Researcher: The target is an AMP-dependent synthetase/ligase from Cupriavidus, possibly a single domain of it.

Target sequence: MTETLPHAVWIESSGHAAAAMLEVGAHLAIFDGHFPATPIVPGVAQVDWAMALAPQRLPVPPRERFARLDVLKFQGIIRPGARVRLDLEWQPEKLALAFRLSSASGPHASGRIVFRSEHD

Starting minibinder: MEEEEELTEEEREAAAYADMLLMAFFQQLSQLEAFPSQIPKNPDGKPEKEQLKEYKEQLKAEYEYIKRYFEKNGLDTEVLDELFEEFLEELR

Backbone model:
């Protein structure tokens, strides 16, 4: 089994905003090979999760139209077994997806993924 | 030089996403380099051994995540590997 995305339960969804509760299972592929020697969720995986999950609820462009990351911050470590809230906001006028990951222990990551316009 | 190089749409898409992962990695590295005071220091001013080890393990996890994507999509990892090794040398 090669699961790369945490189980997500969507708890809010409106036109340009969505929120999900993520279950960070210890079985996820990000923990393969070095578990328990790598008992953390990599920061880049958190960006990848936001990019991969957003299309389920928001009208974001395909990920290959990615242009840049703005205001990226990594804060508290996420460990296997965590329950983490993902907040997403699609900003169509900026072609940008804002994301934030947080839990009862505090913030984990935040940033803005900017996409190229559709004419490219 | 002869060359018949045409990136398929799938190859172009994989390369663009690899760039995103690399940007996130470098931004995390910049945060670490900007915060040397975030690693607890011994009285002699050197970072605590266990905290420095923990930071290196975190960066290794980031690198391996990106490398897995590169390998899955047939992307060359030599530049990524060299950059990661150079960064680890800077942390010694």
């Amino acid at each position: 089994m090669t699961e790369t995305l945490p189980h997500a339960v969507w708890i809010e969804s409106s036109g340009h905003a969505a929120a999900a509760m993520l279950e960070v299972g210890a079985h996820l592929a990000i923990f393969d090979g070095h578990f328990p020697a790598t008992p953390i969720v990599p920061g880049v995986a958190q960006v990848d999760w936001a990019m991969a999950l957003a299309p389920q609820r928001l009208p974001v462009p395909p990920r290959e139209r990615f242009a840049r990351l703005d205001v990226l911050k990594f804060q508290g470590i996420i460990r296997p077994g965590a329950r983490v809230r993902l907040d997403l906001e699609w900003q169509p006028e900026k072609l940008a997806l804002a994301f934030r990951l947080s839990s009862a222990s505090g913030p984990h990551a935040s940033g803005r993924i900017v996409f190229r316009s559709e004419h490219d | 030089m002869e060359e018949e190089e045409e990136l398929t749409e799938e190859e172009r898409e994989a390369a663009a996403y690899a760039d995103m992962l690399l940007m996130a990695f470098f931004q995390q590295l910049s945060q670490l380099e900007a915060f040397p005071s975030q690693i607890p220091k011994n009285p002699d001013g050197k970072p605590e051994k266990e905290q420095l080890k923990e930071y290196k393990e975190q960066l290794k996890a980031e690198y391996e995540y990106i490398k897995r994507y590169f390998e899955k999509n047939g992307l060359d990892t030599e530049v990524l590997d060299e950059l990661f090794e150079e960064f680890l040398e800077e942390l010694r």

Modeller: All structures and changes in binding here come from computer prediction, with nothing measured in a lab.

Researcher: The first design changes the binder by A24L, A61R and E62A. A24 rests on target V44, A61 on target I40, and E62 hydrogen-bonds to the backbone of target G43 and V44. Is it predicted to bind more weakly?

Modeller: Yes, far more weakly, so the starting design stays. No reliable complex emerges. Larger side chains may crowd the interface, and alanine cannot make glutamate's hydrogen bonds, but the causes can't be separated.

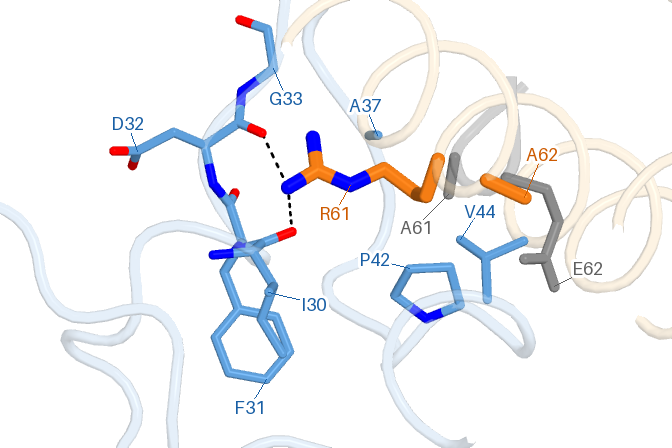
A61R and E62A near target I30, P42 and V44, with old side chains in gray, new ones in orange and target residues in blue. In every panel, a dashed line is a polar contact in that particular model; a bond that most other predictions lack is treated as absent in the text.

Researcher: Next are A24P, E54M and I66L. Binder A24 and I66 both touch target V44, while E54 grazes target R79. Does this design gain or lose affinity?

Modeller: Neither; predicted affinity is about the same, and the changes are dropped. P24 touches target V44, L69, L72 and F74, M54 remains peripheral, and L66 still meets V44. Binder Q27 loses its hydrogen bond to the backbone of target L69, perhaps offsetting the added packing.

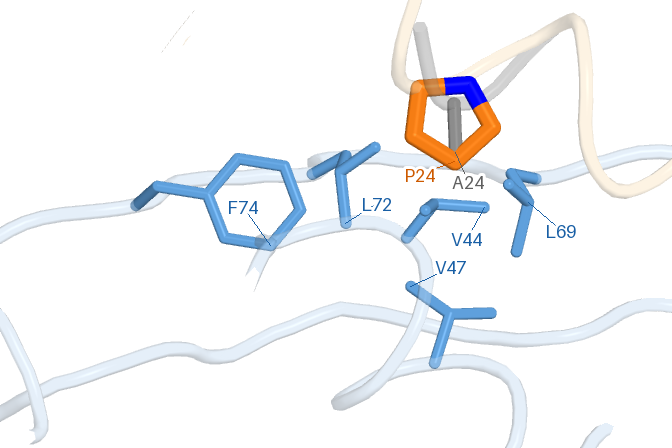
A24P with target V44, L69, L72 and F74.

Researcher: Binder E64, on the second helix, hydrogen-bonds to target H34. Up, down or flat: what does E64L do to binding?

Modeller: Up, in the prediction, making this the best design so far. Leucine lies against target G33, binder A61 gains contact with target P42, and binder R68 hydrogen-bonds to the backbone of target A29. Removing a negative charge near target D32 may help the helix settle.

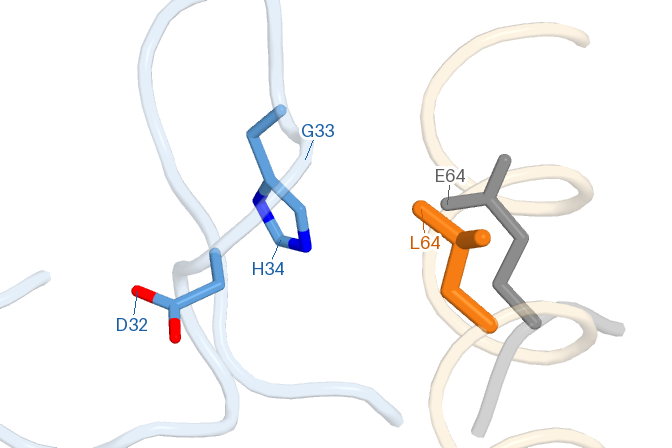
E64L beside target D32, G33 and H34.

Researcher: Keeping that, add Q28Y, Q58F and R68K. Binder Q28 touches target F74, Q58 touches target I40, and R68 has that new hydrogen bond. Does binding improve?

Modeller: No, it is predicted to worsen, so these are discarded. Y28 stays on F74 and F58 adds target I77, but K68 loses the hydrogen bond, and binder A61 and L64 lose their contacts with target P42 and G33. Either the lysine or the bulky rings could be shifting the helix.

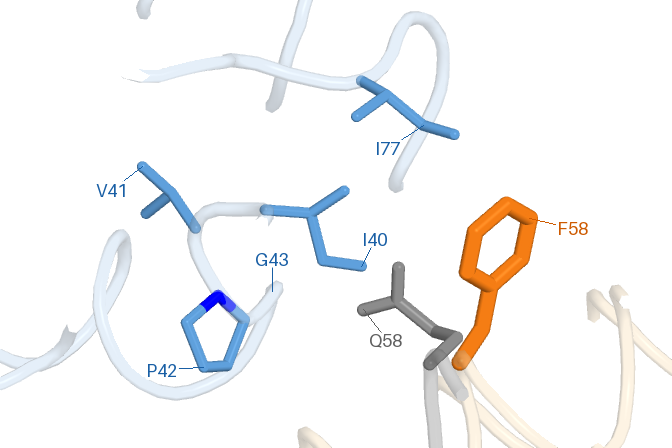
Q58F among target I40, P42, G43 and I77.

Researcher: Binder Q31 lies against target K73 and F74, hydrogen-bonding to the F74 backbone. Would Q31N make a weaker binder?

Modeller: Yes, weaker by prediction, and Q31 stays. Asparagine only skims that loop, and the contacts of binder A61 and L64 with target P42 and G33 also go. It offers the same amide on a side chain one carbon shorter, so reach is the likely problem.

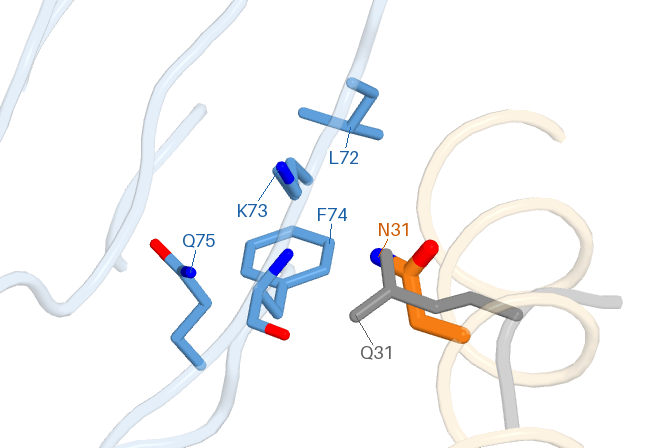
Q31N next to target L72, K73, F74 and Q75.

Researcher: Now take E62M alone, replacing the binder glutamate that bonds to the backbone of target G43 and V44. Is affinity gained or lost?

Modeller: Predicted affinity falls sharply, so E62 is retained. Methionine touches target P42 but makes neither hydrogen bond, and binder Q27 loses its bond to target L69. Backbone NH groups at the start of a helix, as here, suit a carboxylate, and burying them without a partner is probably costly.

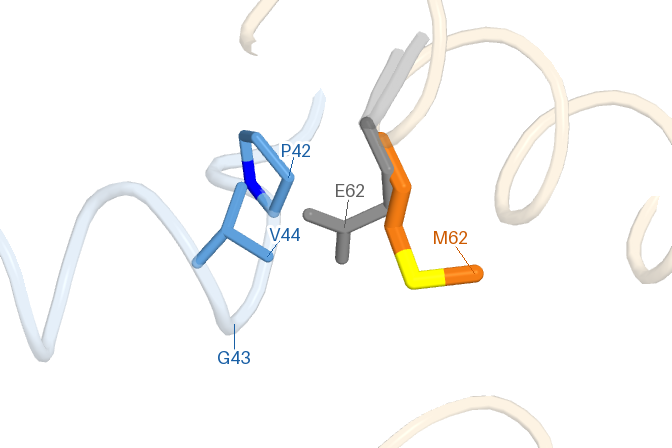
E62M at target P42, G43 and V44.

Researcher: Consider E13I, M23F and Y69L. Binder E13 sits by the like-charged target E64, M23 rests on target F66, and Y69 brushes target R63. Is binding up, down or flat?

Modeller: Far down, as modelled, and none is kept. There is no dependable pose, so contacts can't explain it. A rigid ring at 23 might clash with target F66, but that is a guess.

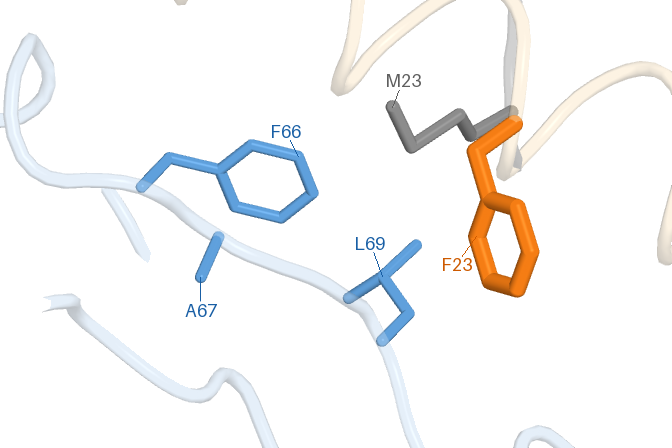
M23F near target F66, A67 and L69.

Researcher: Do L7M, M20L and K72E improve binding? Binder L7 has no lasting target contact, M20 nestles against target V47 and F66, and K72 just reaches target M1.

Modeller: No, the prediction is roughly neutral, so the best design so far stands. L20 meets target M51, F66 and L69, while M7 and E72 make no stable contact. Binder R68 gains a salt bridge to target D32. The greasy patch facing position 20 seems to accept either nonpolar side chain.

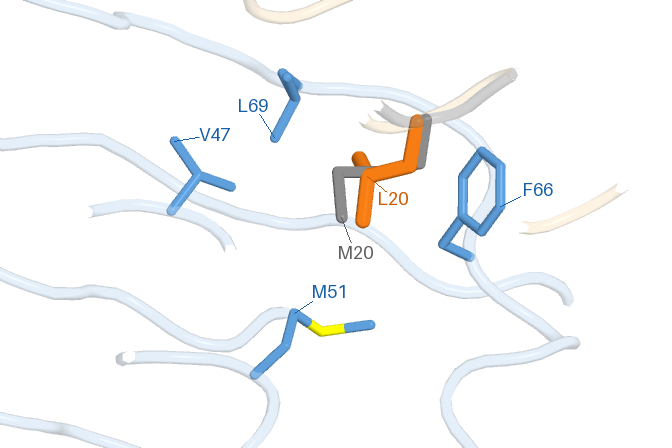
M20L with target V47, M51, F66 and L69.

Researcher: Binder Q28 leans on target F74. Does Q28I weaken binding?

Modeller: It is predicted to be equivalent, and isn't adopted. Isoleucine keeps F74 and adds target G43 and V44. Binder L21 gains contact with V44 as A24 loses it, so the packing may simply be redistributed.

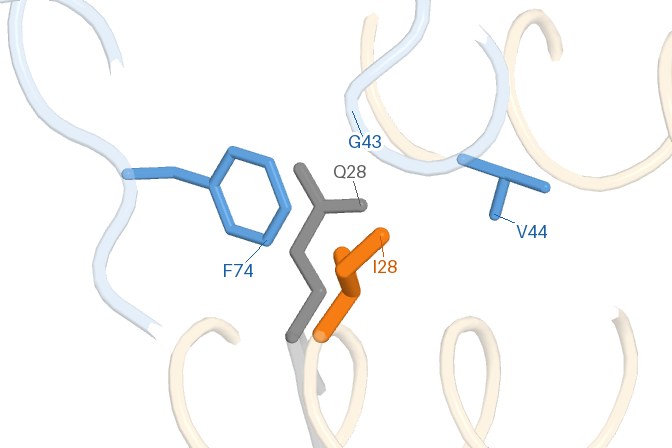
Q28I with target G43, V44 and F74.

Researcher: Next come Y17R, Y55L and L91M. Binder Y17 hydrogen-bonds to target D48 and touches target M51 and R63; Y55 and L91 have no consistent target contact. Does affinity rise or fall?

Modeller: It is computed to rise, and all three join the best design so far. R17 forms a salt bridge with D48, despite lying near the positive R63, while L55 and M91 make no regular contact. Binder R12 now pairs with target E64 as binder E13 leaves it, though Q31 loses its hydrogen bond to target F74. Better charge matching is a plausible cause, but no change is isolated.

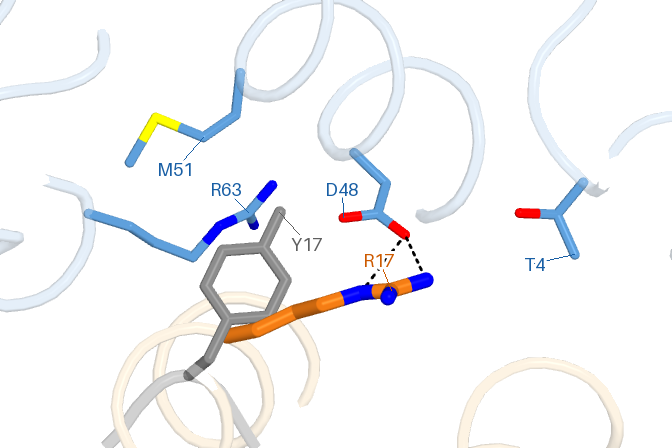
Y17R with target T4, D48, M51 and R63.

Researcher: On that design, try L7M alone, in a binder loop with no persistent target contact. Up, down or flat?

Modeller: Flat, by prediction, so L7 stays. Methionine doesn't engage the target either, which probably explains it. Binder L64 picks up contact with target H34, to no evident benefit.

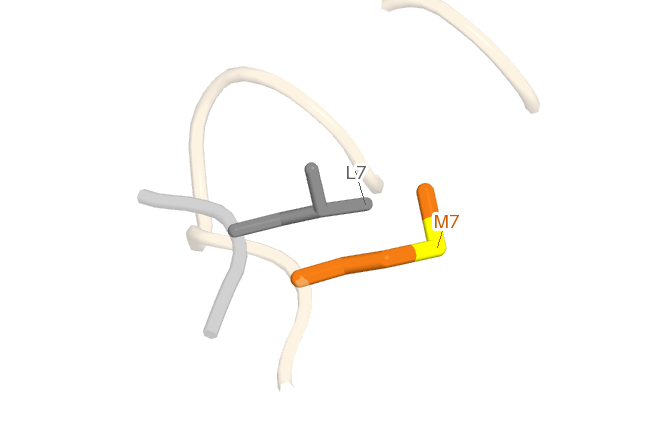
L7M, with no target residue close enough to be drawn.

Researcher: What about R12Q, L21D and E57L? Binder R12 has its salt bridge to target E64, L21 touches target V44 and D48, and E57 skims target P36 and I40. Does binding improve?

Modeller: No, predicted binding worsens, and they are set aside. Q12 cannot keep the salt bridge, D21 puts a negative charge beside D48, and L57 hardly reaches I40. Binder Y65 also loses packing against D48. Repulsion and the lost ion pair could both contribute.

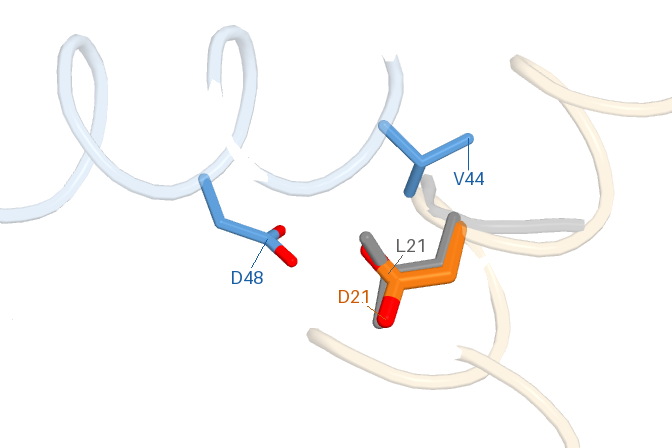
L21D beside target V44 and D48.

Researcher: Take A24F, Y65K and I66F. All three original binder residues touch target V44, and Y65 also covers target I30, P42 and A45 and hydrogen-bonds to D48. Is this a weaker binder?

Modeller: Much weaker, according to the prediction, so nothing carries forward. No trustworthy binding arrangement appears. Two new rings may overcrowd V44, and lysine would bring charge into a largely nonpolar site, but either explanation is tentative.

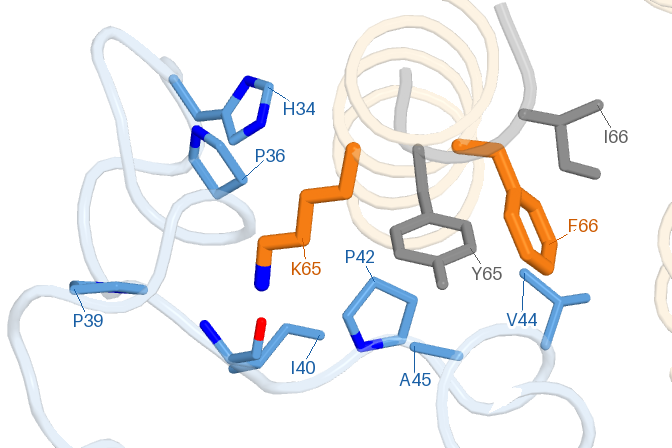
Y65K and I66F laid onto the earlier design's pose, near target I40, P42, V44 and A45.

Researcher: Now Q27K, E62D and Y65F. Binder Q27 bonds to the backbone of target L69, E62 to that of G43 and V44, and Y65 to the D48 side chain. Does the design gain or lose affinity?

Modeller: It gains predicted affinity and becomes the best design so far. K27 keeps the L69 bond and adds contact with target L72. D62 preserves its backbone bonds, and F65 gives up D48 but still covers target I30, P42 and V44. Binder Q31 regains its bond to target F74, and binder P40 meets target K73. The shorter acid may allow a snugger fit, though the credit can't be assigned to one change.

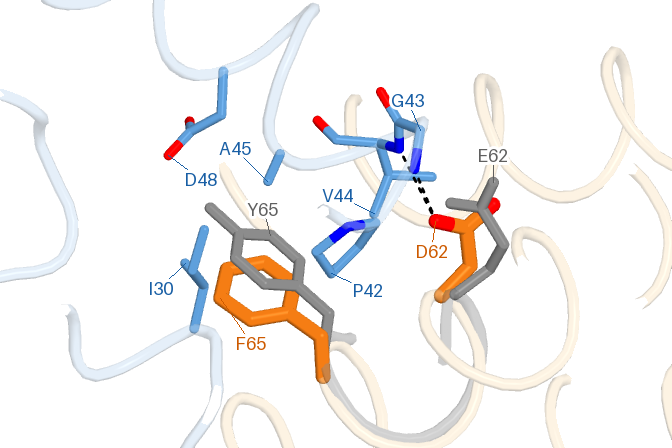
Y65F and E62D with target I30, P42, G43, V44 and D48.

Researcher: From there, make D19L, M23A and Q58M. Binder D19 grazes target F66, and M23 touches target F66, R68 and L69. Q58 lies along target I40, P42, G43 and I77 and hydrogen-bonds to Q46. Up, down or flat?

Modeller: Flat in the model, so these aren't kept. L19 remains marginal, A23 retains only F66, and M58 trades I40 and the Q46 bond for target F74. Binder K27 also loses its bond to target L69. New nonpolar packing may balance the losses, or those contacts may be dispensable.

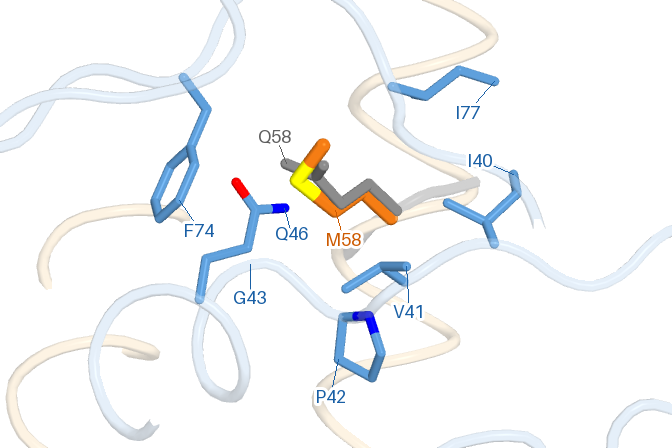
Q58M among target I40, P42, Q46, F74 and I77.

Researcher: Binder E54 rests against target I77. Does E54I improve binding?

Modeller: No, it is expected to bind worse, and E54 stays. Isoleucine still touches I77, and binder Q58 gains a bond to the backbone of target V41. However, binder Q31, P40 and P43 lose packing against target F74, K73 and P107, respectively. Branching near the backbone may disturb the helix, but the local contacts don't explain the decline.

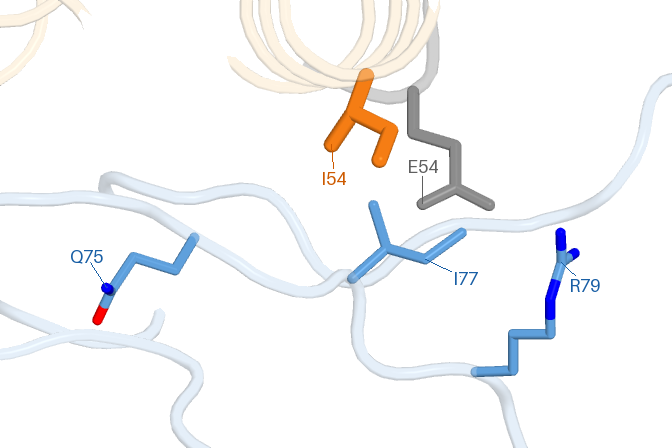
E54I near target Q75, I77 and R79.

Researcher: Then there are E50K, E54D and L64G. Binder E54 touches target I77, while E50 and, in this design, L64 lack stable target contacts. Is binding weaker?

Modeller: It is predicted to be about equal, so the changes are left out. D54 keeps I77, K50 stays clear, and G64 only brushes target H34. Binder P40 and P43 lose loop contacts without apparent cost. Glycine being tolerated suggests that the earlier gain at 64 owed more to removing glutamate than to adding leucine.

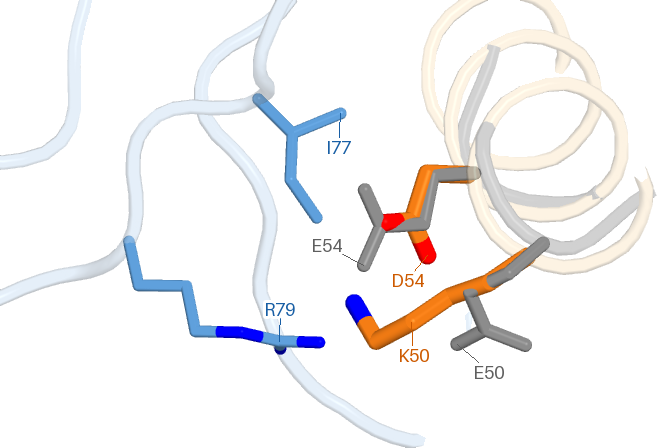
E54D and E50K, with target I77 and R79.

Researcher: Which design is best overall?

Modeller: The one carrying Y17R, Q27K, Y55L, E62D, E64L, Y65F and L91M. It has a confidently modelled interface and is predicted to bind far better than the start.

Final sequence: MEEEEELTEEEREAAARADMLLMAFFKQLSQLEAFPSQIPKNPDGKPEKEQLKELKEQLKADYLFIKRYFEKNGLDTEVLDELFEEFLEEMR

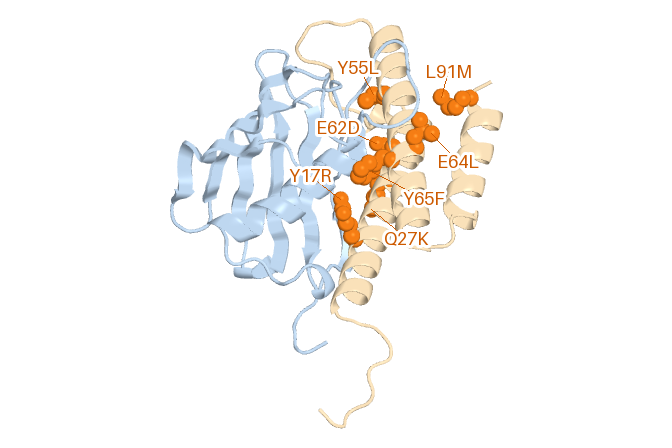
The whole final complex, with the target pale blue, the binder pale orange and side chains that differ from the start as orange spheres.

Researcher: What does this target want from a binder?

Modeller: Above all, the predictions favor a carboxylate at binder position 62, facing the backbone of target G43 and V44. They favor nonpolar packing around it: phenylalanine at 65 over target I30, P42 and V44, leucine at 21 and a compact residue at 24 against V44, and methionine or leucine at 20 by target M51, F66 and L69.

At the binder's polar positions, they favor glutamine's reach at 31 toward target F74, and an uncharged residue at 64. Arginines at 17 and 68, pairing with target D48 and D32, and lysine at 27, bonding to the L69 backbone, also feature, though none is assessed alone.

They argue against a nonpolar residue at 62, asparagine at 31 and isoleucine at 54. With less certainty, because those changes come in groups, they also disfavor an acid at 21, lysine at 65 and extra bulk crowded around target V44.